The target was a manganese transport regulator from Actinomycetes: MPASALSSSMQDYLKVIWTTQEWDDSPVTSRALAERFGVSPSTVSEALKKLAAAGLVDHERYGTASLTDAGRAAALAMVRRHRLVETFLVDYLGYAWDEVHDEAEVLEHAVSDDFVERLSARLGHPEFDPHGDPIPTADGRLPALDARPLVDVEAPARLRVVRVSDEDPALLRHLVDLGMTLGVTLRLVERHDFAGTLAVELDGTQRDLGHVAAAAIFVAPA

The starting design was an 85-residue helical minibinder: HGDDVAEEIYRLARLAQTAPNEDDQIRYIREAVRRIVRMIRNGDDEEDREELHELLMLLLEAMEALERFRRRRRRRRNGRRRRRR

The predicted pose of the binder on its target:
């Protein structure tokens, strides 16, 4: 079933199920979805039943949800749409990282597939969005990103920031204020494991970075 | 009412297409996008749908005009190379 034939709500469920597991293998539970969408567990249950009846979700025992192959294809089409719209708003129009989400959500549900493909062409067929997330191709293929969380890297290392998690807008603002943006080169100087921090050097200034922030920054060798 | 909103978006798109520099063009396109988003949030479906399509197409056309400014800027940078010898 094409994603464009689904209600906006069903599109959002598919997108969120896929993105929740994009960088984390944890099961997607009805409770987590209810919290994410700010709705009751019964509302989530009804949405999952509709998606399961449409063949897009496997409704498994123990209250978890997983995408079928058709559900994954529909989810990736929505992820492509979302990430292209965000790329337009941020890279082309200069929206701030932390203000773009609400406007992108409105546009992505309103635009046609033809608009999305013309937008991709006008943007130069970007493979990565402003946060460093891969943009699925029209046929559902993901560009490769060889990256790992900074919190998992051994010191010392020279690294380049290639992705920043956009899950928490307040954390995202904090990282921007620190200069932890895409393409920036940094040095991981030392780990302070008992303190839960990493010593990093950026533009000649050394800072201690907490594990929560370091888990949101994804890096590759410089 | 709805005509006023759409007229302002058309006006912004025309200003973007004829803007004298890239910064002005981006500003006009951004303002048009903000108003389109507001229009979508407030709009009733069927009578506004054709107009929304036209406005979105104007957005793409304005992006084409901005791309022409970007090509001109890259050309000017290459010209500056001669003076540095």
């Amino acid at each position: 079933m094409p994603a464009s034939a689904l209600s906006s709500s069903m599109q959002d469920y598919l997108k969120v199920i896929w993105t929740t597991q994009e960088w984390d293998d944890s099961p997607v539970t009805s409770r987590a979805l209810a919290e994410r969408f700010g709705v009751s567990p019964s509302t989530v249950s009804e949405a999952l039943k509709k998606l399961a009846a449409a063949g897009l979700v496997d409704h498994e025992r123990y209250g978890t949800a997983s995408l079928t192959d058709a559900g994954r294809a529909a989810a990736l089409a929505m992820v492509r749409r979302h990430r292209l719209v965000e790329t337009f708003l941020v890279d082309y129009l200069g929206y701030a990282w932390d203000e773009v989400h609400d406007e992108a959500e409105v546009l992505e549900h309103a635009v046609s597939d033809d608009f999305v493909e013309r937008l991709s062409a006008r943007l130069g067929h970007p493979e990565f969005d402003p946060h460093g997330d891969p943009i699925p191709t029209a046929d559902g293929r993901l560009p490769a990103l060889d990256a790992r969380p900074l919190v998992d890297v051994e010191a010392p290392a020279r690294l380049r920031v290639v992705r920043v998690s956009d899950e928490d807008p307040a954390l995202l603002r904090h990282l921007v204020d620190l200069g932890m943006t895409l393409g920036v080169t940094l040095r991981l100087v030392e780990r302070h494991d008992f303190a839960g921090t990493l010593a990093v050097e950026l533009d000649g200034t050394q800072r201690d970075l907490g594990h929560v922030a370091a888990a949101a920054i994804f890096v590759a060798p410089a | 009412h709805g005509d006023d909103v759409a007229e302002e978006i058309y006006r912004l798109a025309r200003l973007a297409q004829t803007a004298p520099n890239e910064d002005d063009q981006i500003r006009y396109i951004r303002e048009a996008v903000r108003r389109i988003v507001r229009m979508i949030r407030n709009g009733d479906d069927e009578e506004d749908r054709e107009e929304l399509h036209e406005l979105l197409m104007l957005l793409l056309e304005a992006m084409e005009a901005l791309e022409r400014f970007r090509r001109r800027r890259r050309r000017r940078r290459n010209g500056r190379r001669r003076r540095r010898r």

The site was a largely helical surface where the target's Phe88, Tyr92, Leu93, Val106, Leu107, Ala110 and Phe115 offered hydrophobic contacts, with charged residues such as Glu103 and Arg122 alongside. The binder lay against it with its second and third helices. Below, mutations always belong to the binder, and residues numbered 88 or higher to the target. All structures and binding effects described here were computed, and none was measured.

## Variant 1: R49Q/H53E/E64D

R49Q/H53E/E64D, all in helix 3, was predicted to improve binding and became the working design. Arg49 and His53 had made no lasting contact, whereas Gln49 grazed Ala110 and Glu53 hydrogen-bonded to Ser112, despite the like charge of nearby Asp114. The shorter Asp64 kept the salt bridge to Arg122 but with less packing. The new hydrogen bond may have helped, though no mutation could be credited individually.

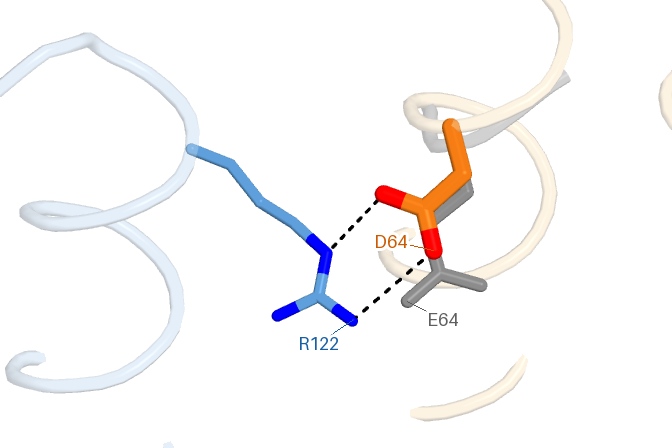
E64D beside Arg122, with the old side chain in gray, the new one in orange and the target in blue. Each close-up shows one of several predicted models, with close polar atoms joined by dashes; a bond that most other predictions lack is treated as absent in the text.

## Variant 2: V37I/L56F/E61D

V37I/L56F/E61D scored level with the working design and was not kept. In helix 2, Ile37 met Glu103, Val106 and Leu107, just as valine had. In helix 3, Phe56 added Leu107 and Ala110 to leucine's partners, Val111 and Phe115, while position 61 stayed off the interface. Ile40 lost Ala110, so gains and losses may have cancelled.

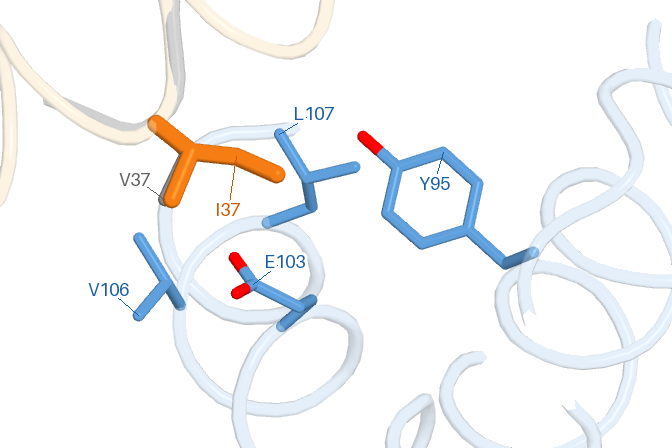
V37I with Tyr95, Glu103, Val106 and Leu107.

## Variant 3: L59K

L59K was predicted to impair binding severely. Leu59, in helix 3, had no stable contact in the working design, but lysine lay against Phe88 and Leu93, and the binder's Val33 lost both. Placing a charge among hydrophobic side chains, where it is poorly solvated, probably cost more than the new packing returned.

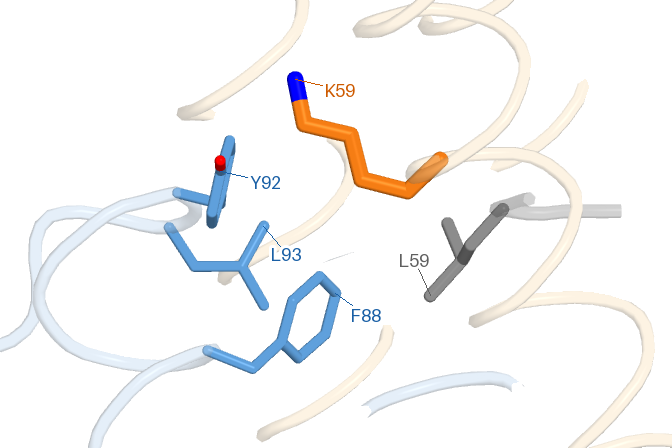
L59K with Phe88, Tyr92 and Leu93, the old binder superposed on the new pose.

## Variant 4: I29K/R41L/L52R

With I29K/R41L/L52R, the modelled interface deteriorated sharply. In helix 2, Lys29 gave up isoleucine's contact with Leu93, while Leu41 added Leu107 to arginine's contact with Val106. In helix 3, Arg52 leaned on Ala110, which leucine had only brushed. The binder shifted, and Ile26 and Arg30 lost their hold on Leu93. Two new charges near nonpolar surface were plausible causes, though neither was tested alone.

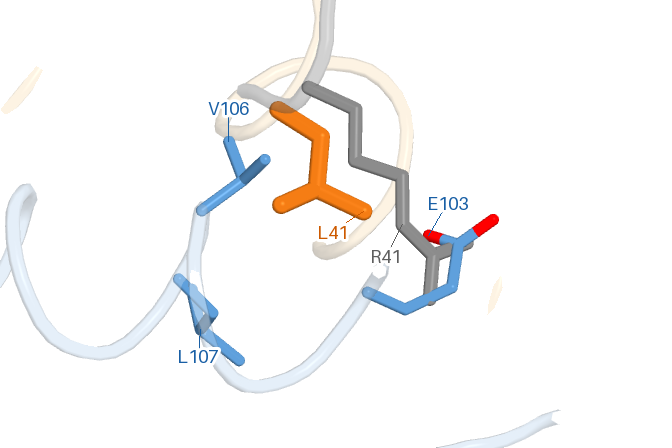
R41L with Glu103, Val106 and Leu107, the old binder overlaid on the new pose.

## Variant 5: I40S/L56A/R70Y

I40S/L56A/R70Y scored below the working design. Ile40, in helix 2, had rested on Val106 and Ala110, which serine scarcely reached. Ala56 kept Phe115 but lost Val111, and Tyr70, further along helix 3, dropped arginine's faint contacts with Asp91 and Tyr92. Shrinking two neighboring hydrophobic side chains probably left this patch underfilled.

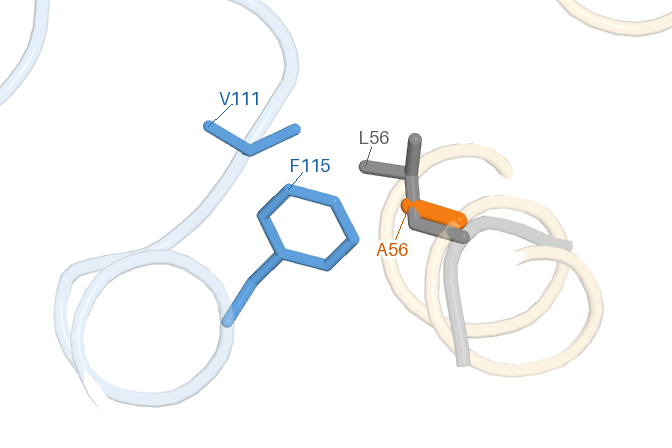
L56A with Val111 and Phe115.

## Variant 6: L56F

L56F alone left predicted binding essentially unchanged and was not adopted. The ring again reached Leu107 and Ala110 as well as Val111 and Phe115, while the binder's Leu60 lost Leu119. There was apparently room for an aromatic residue, but touching more of the target brought no net benefit.

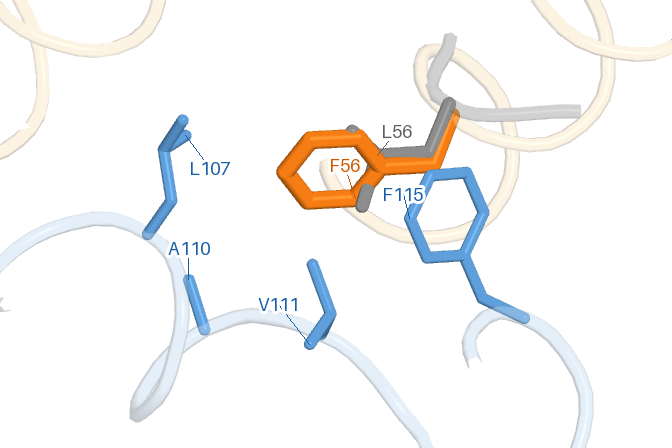
L56F with Leu107, Ala110, Val111 and Phe115.

## Variant 7: I29Q/R30K/L66E

By the model, I29Q/R30K/L66E was about as likely to bind as the working design, which stayed in place. Gln29 traded packing on Leu93 for packing and a hydrogen bond with Tyr92. Glu66, in helix 3, engaged Tyr92 in the same ways, where leucine had made only light contact. Lys30 kept Tyr95 but lacked arginine's hydrogen bond to the Leu93 backbone. Tyrosine's hydroxyl suits polar partners, which may have offset the losses.

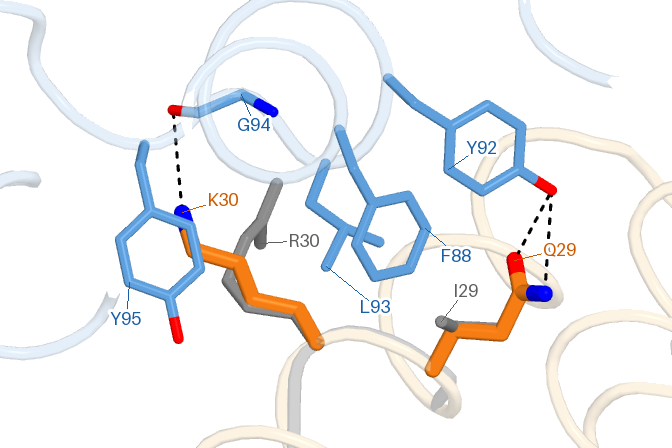
R30K and I29Q with Phe88, Tyr92, Leu93, Gly94 and Tyr95.

## Variant 8: L52F/L56F/L66A

L52F/L56F/L66A made no appreciable difference to the score and was set aside. Phe56 spread across its usual partners, while Phe52 and Ala66 lost the leucines' glancing contacts with Ala110 and Tyr92, respectively. As L56F was neutral alone, those peripheral contacts seemed to matter little.

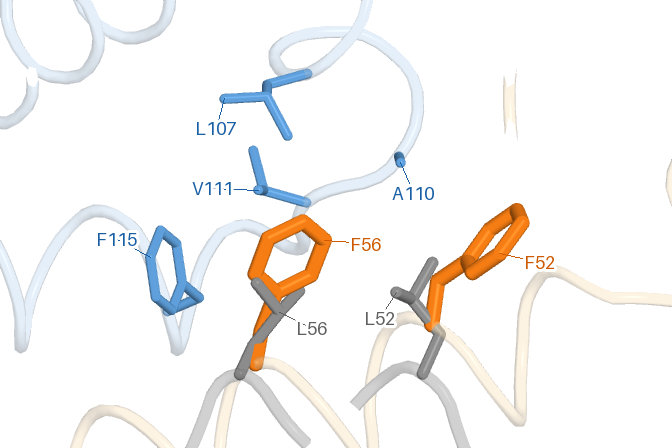
L56F and L52F with Leu107, Ala110, Val111 and Phe115.

## Variant 9: I36M/I40T/L56F

I36M/I40T/L56F was inferior by the score. In helix 2, Met36 lost isoleucine's slight contact with Leu107, and Thr40 held Val106 but not Ala110. Phe56 packed as before, so suspicion fell on the other two mutations. As in variant 5, a smaller, polar residue at position 40 accompanied a decline, suggesting that this spot preferred hydrophobic bulk.

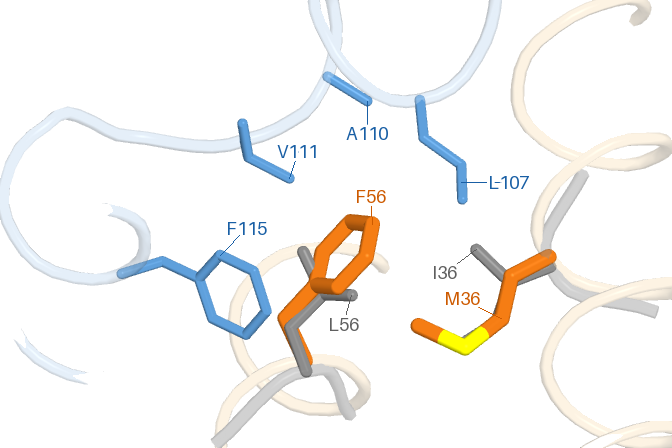
L56F and I36M with Leu107, Ala110, Val111 and Phe115.

## Variant 10: I36V/E53A/L66Q

With I36V/E53A/L66Q the modelled interface held steady, and the working design was retained. Val36 skimmed Leu107 as isoleucine had, and Gln66 left Tyr92. Ala53, just reaching Ala110, gave up both the hydrogen bond to Ser112 and the proximity of a negative charge to Asp114, effects that may have balanced. The salt bridge from Asp64 to Arg122 also disappeared, so neither polar link looked indispensable.

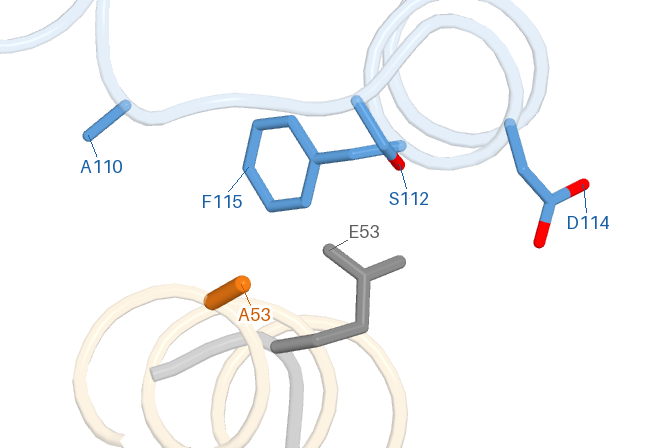
E53A with Ala110, Ser112, Asp114 and Phe115.

## Variant 11: V37I/M63N/R70A

V37I/M63N/R70A was less likely to bind, by the model. Met63, in helix 3, had nestled among Phe88, Tyr92, Leu119 and Arg122; asparagine replaced that packing with hydrogen bonds to Tyr92 and Arg122. The binder shifted, and Ala70 met Leu123 instead of Asp91 and Tyr92. Ile37 kept valine's contacts and had been tolerated in variant 2, making lost hydrophobic packing at 63 a likely, though unisolated, cause.

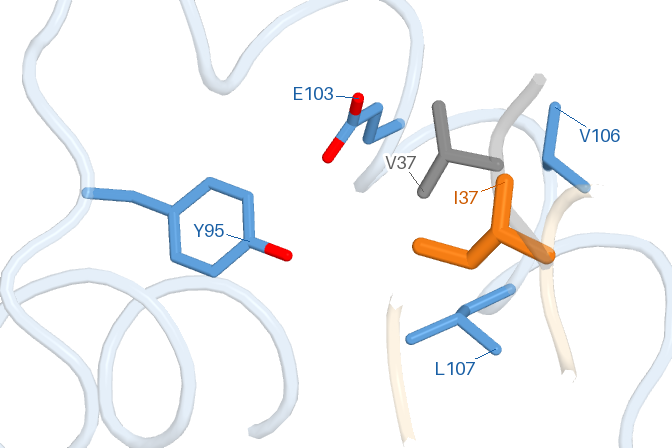
V37I with Tyr95, Glu103, Val106 and Leu107.

## Variant 12: V37Y

V37Y was predicted to impair binding. Tyrosine kept Glu103 and Leu107, lost Val106, reached Leu89 and Leu93, and hydrogen-bonded to Tyr95 and Glu103. However, the binder moved, taking Ile26, Ile29 and Arg30 off Leu93. The ring was probably too large for a space that accepted valine or isoleucine, and gained its contacts at the expense of the rest of helix 2.

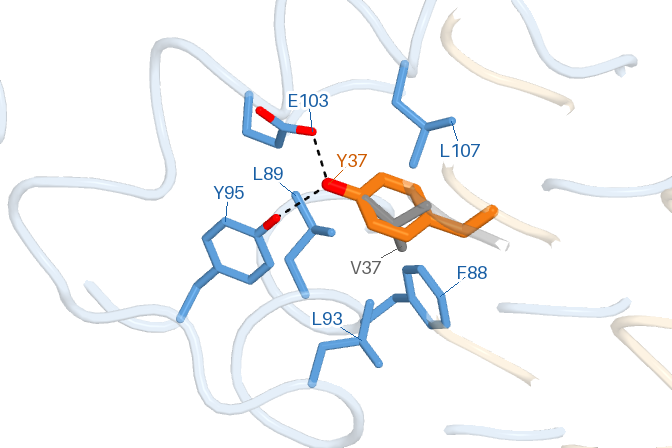
V37Y with Phe88, Leu89, Leu93, Tyr95, Glu103 and Leu107, the old binder superposed on the new pose.

## Variant 13: T18E

T18E had no evident effect on predicted binding and was not carried forward. Position 18 lay in helix 1, away from the interface, where neither threonine nor glutamate engaged the target.

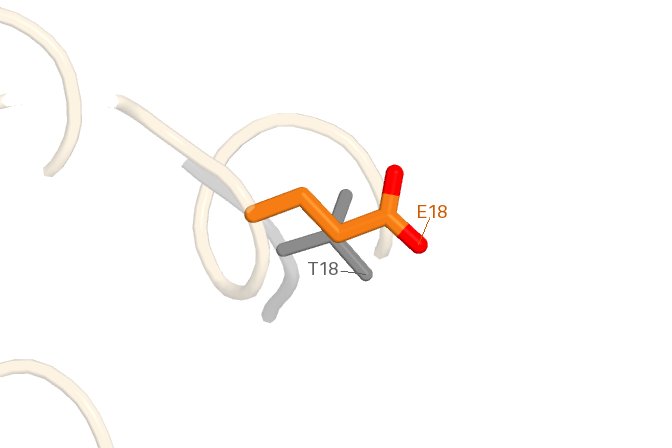
T18E, with no target residue near enough to be drawn.

## Variant 14: I36L/L56F/M63H

I36L/L56F/M63H scored far below the working design. Leu36 sat more firmly on Leu107, and Phe56 touched Leu107, Val111 and Phe115. His63 retained only Tyr92 of methionine's partners, while Val33 lost Phe88 and Leu93. Like asparagine, the polar histidine seemed a poor filler for this largely hydrophobic pocket, although I36L could also have contributed.

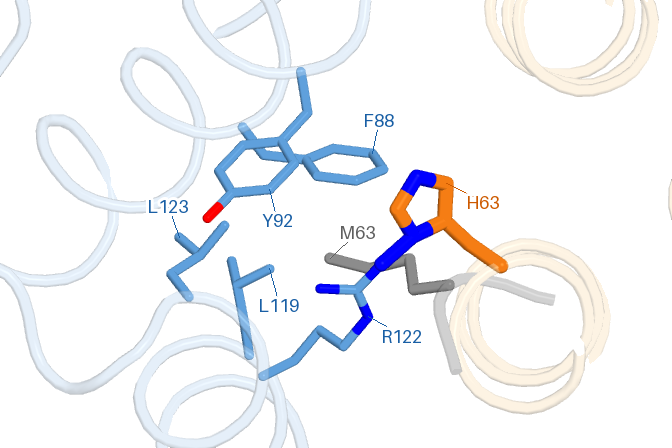
M63H with Phe88, Tyr92, Leu119, Arg122 and Leu123.

## Variant 15: E53I

Under E53I alone, the modelled interface deteriorated greatly. Isoleucine abandoned the hydrogen bond to Ser112 and settled on Phe115, and the binder shifted, again separating Ile26, Ile29 and Arg30 from Leu93. Alanine had been tolerated here, so the missing bond was an insufficient explanation. More likely, a bulky, branched hydrophobic residue at this polar edge favored a poorer pose.

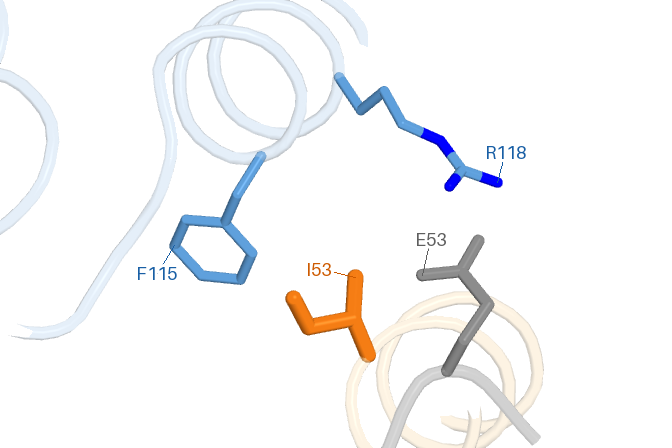
E53I with Phe115 and Arg118, the old binder overlaid on the new pose.

## Variant 16: M63Y

M63Y was predicted to improve binding and became the new working design. Tyrosine kept methionine's contacts with Phe88, Tyr92 and Arg122, and reached Leu123 in place of Leu119. Elsewhere, Arg30 gained a hydrogen bond to the Gly94 backbone, and Val33 moved from Phe88 and Leu93 to Leu89. A broad aromatic ring plausibly filled this pocket better than flexible methionine, offering nonpolar surface that asparagine and histidine lacked.

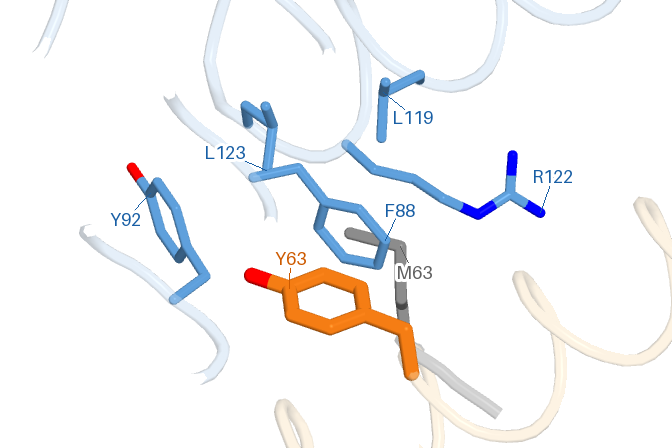
M63Y with Phe88, Tyr92, Leu119, Arg122 and Leu123.

## Variant 17: V37R/L59M/D64S

V37R/L59M/D64S was far less likely to bind, by the model, than the Tyr63 working design. No reliable pose emerged, so the new contacts were unknown. Previously, Val37 had fitted against Glu103, Val106 and Leu107, Leu59 had grazed Phe88, and Asp64 had paired with Arg122. Serine could not form that salt bridge, but a long, charged arginine in valine's confined space seemed the likelier problem.

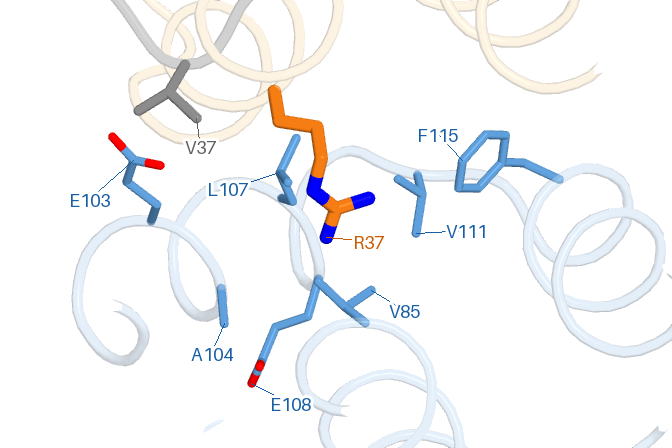
V37R with the target's Val85, Glu103, Ala104, Leu107, Glu108, Val111 and Phe115, the variant laid onto the earlier design's pose.

## Variant 18: I26V/D45A/L56F

I26V/D45A/L56F was inferior by the score. Val26, in helix 2, still met Leu93 as isoleucine had, loop position 45 remained out of contact, and Phe56 again added Leu107 and Ala110. Arg30 lost its bond to Gly94 and Val33 lost Leu89, both gains that had accompanied M63Y. The contacts did not reveal which mutation was responsible.

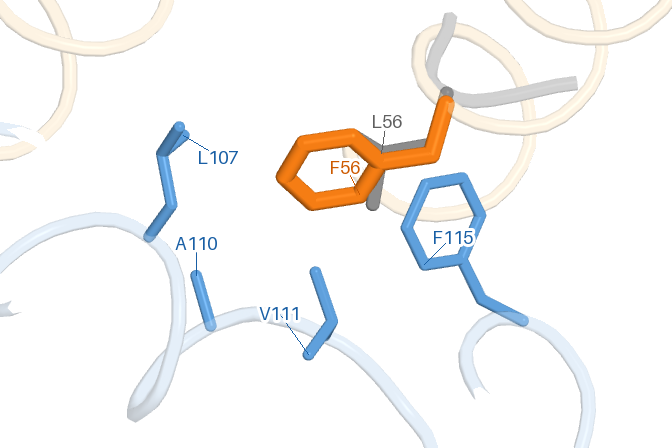
L56F with Leu107, Ala110, Val111 and Phe115.

## The final design

The best design was variant 16, which carried R49Q/H53E/M63Y/E64D and scored above the start with a confidently predicted interface: HGDDVAEEIYRLARLAQTAPNEDDQIRYIREAVRRIVRMIRNGDDEEDQEELEELLMLLLEAYDALERFRRRRRRRRNGRRRRRR

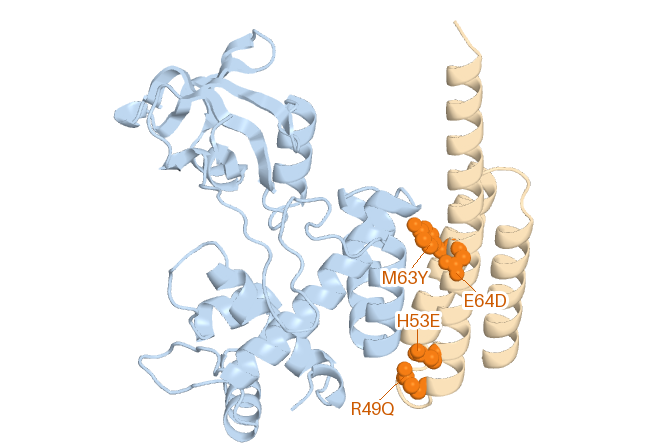
The final complex, with the target in pale blue, the binder in pale orange and the side chains that differ from the start as orange spheres.

The predictions favored a binder with hydrophobic side chains sized to their spaces. Position 63 wanted a large, mostly nonpolar residue against Phe88, Tyr92, Arg122 and Leu123, and tyrosine was the best tried. Position 37 suited valine or isoleucine against Val106 and Leu107, position 40 isoleucine over Val106 and Ala110, and position 56 leucine or phenylalanine against Val111 and Phe115. Met57 and Leu60, never varied, also covered Phe115.

At the other end of the site, Ile26, Ile29 and Arg30 held Leu93, and poses that released it scored poorly. Around the rim, Glu53 near Ser112 and Asp64 beside Arg122 supplied suitable polar contacts, though neither appeared essential.

The clearest things to avoid, by the model, were lysine at 59, tyrosine at 37 and isoleucine at 53. Combined mutations also argued, less firmly, against arginine at 37, small polar residues at 40, asparagine or histidine at 63, and new positive charges at 29 and 52. Added contacts counted for little when they displaced the binder from the surface it already fitted.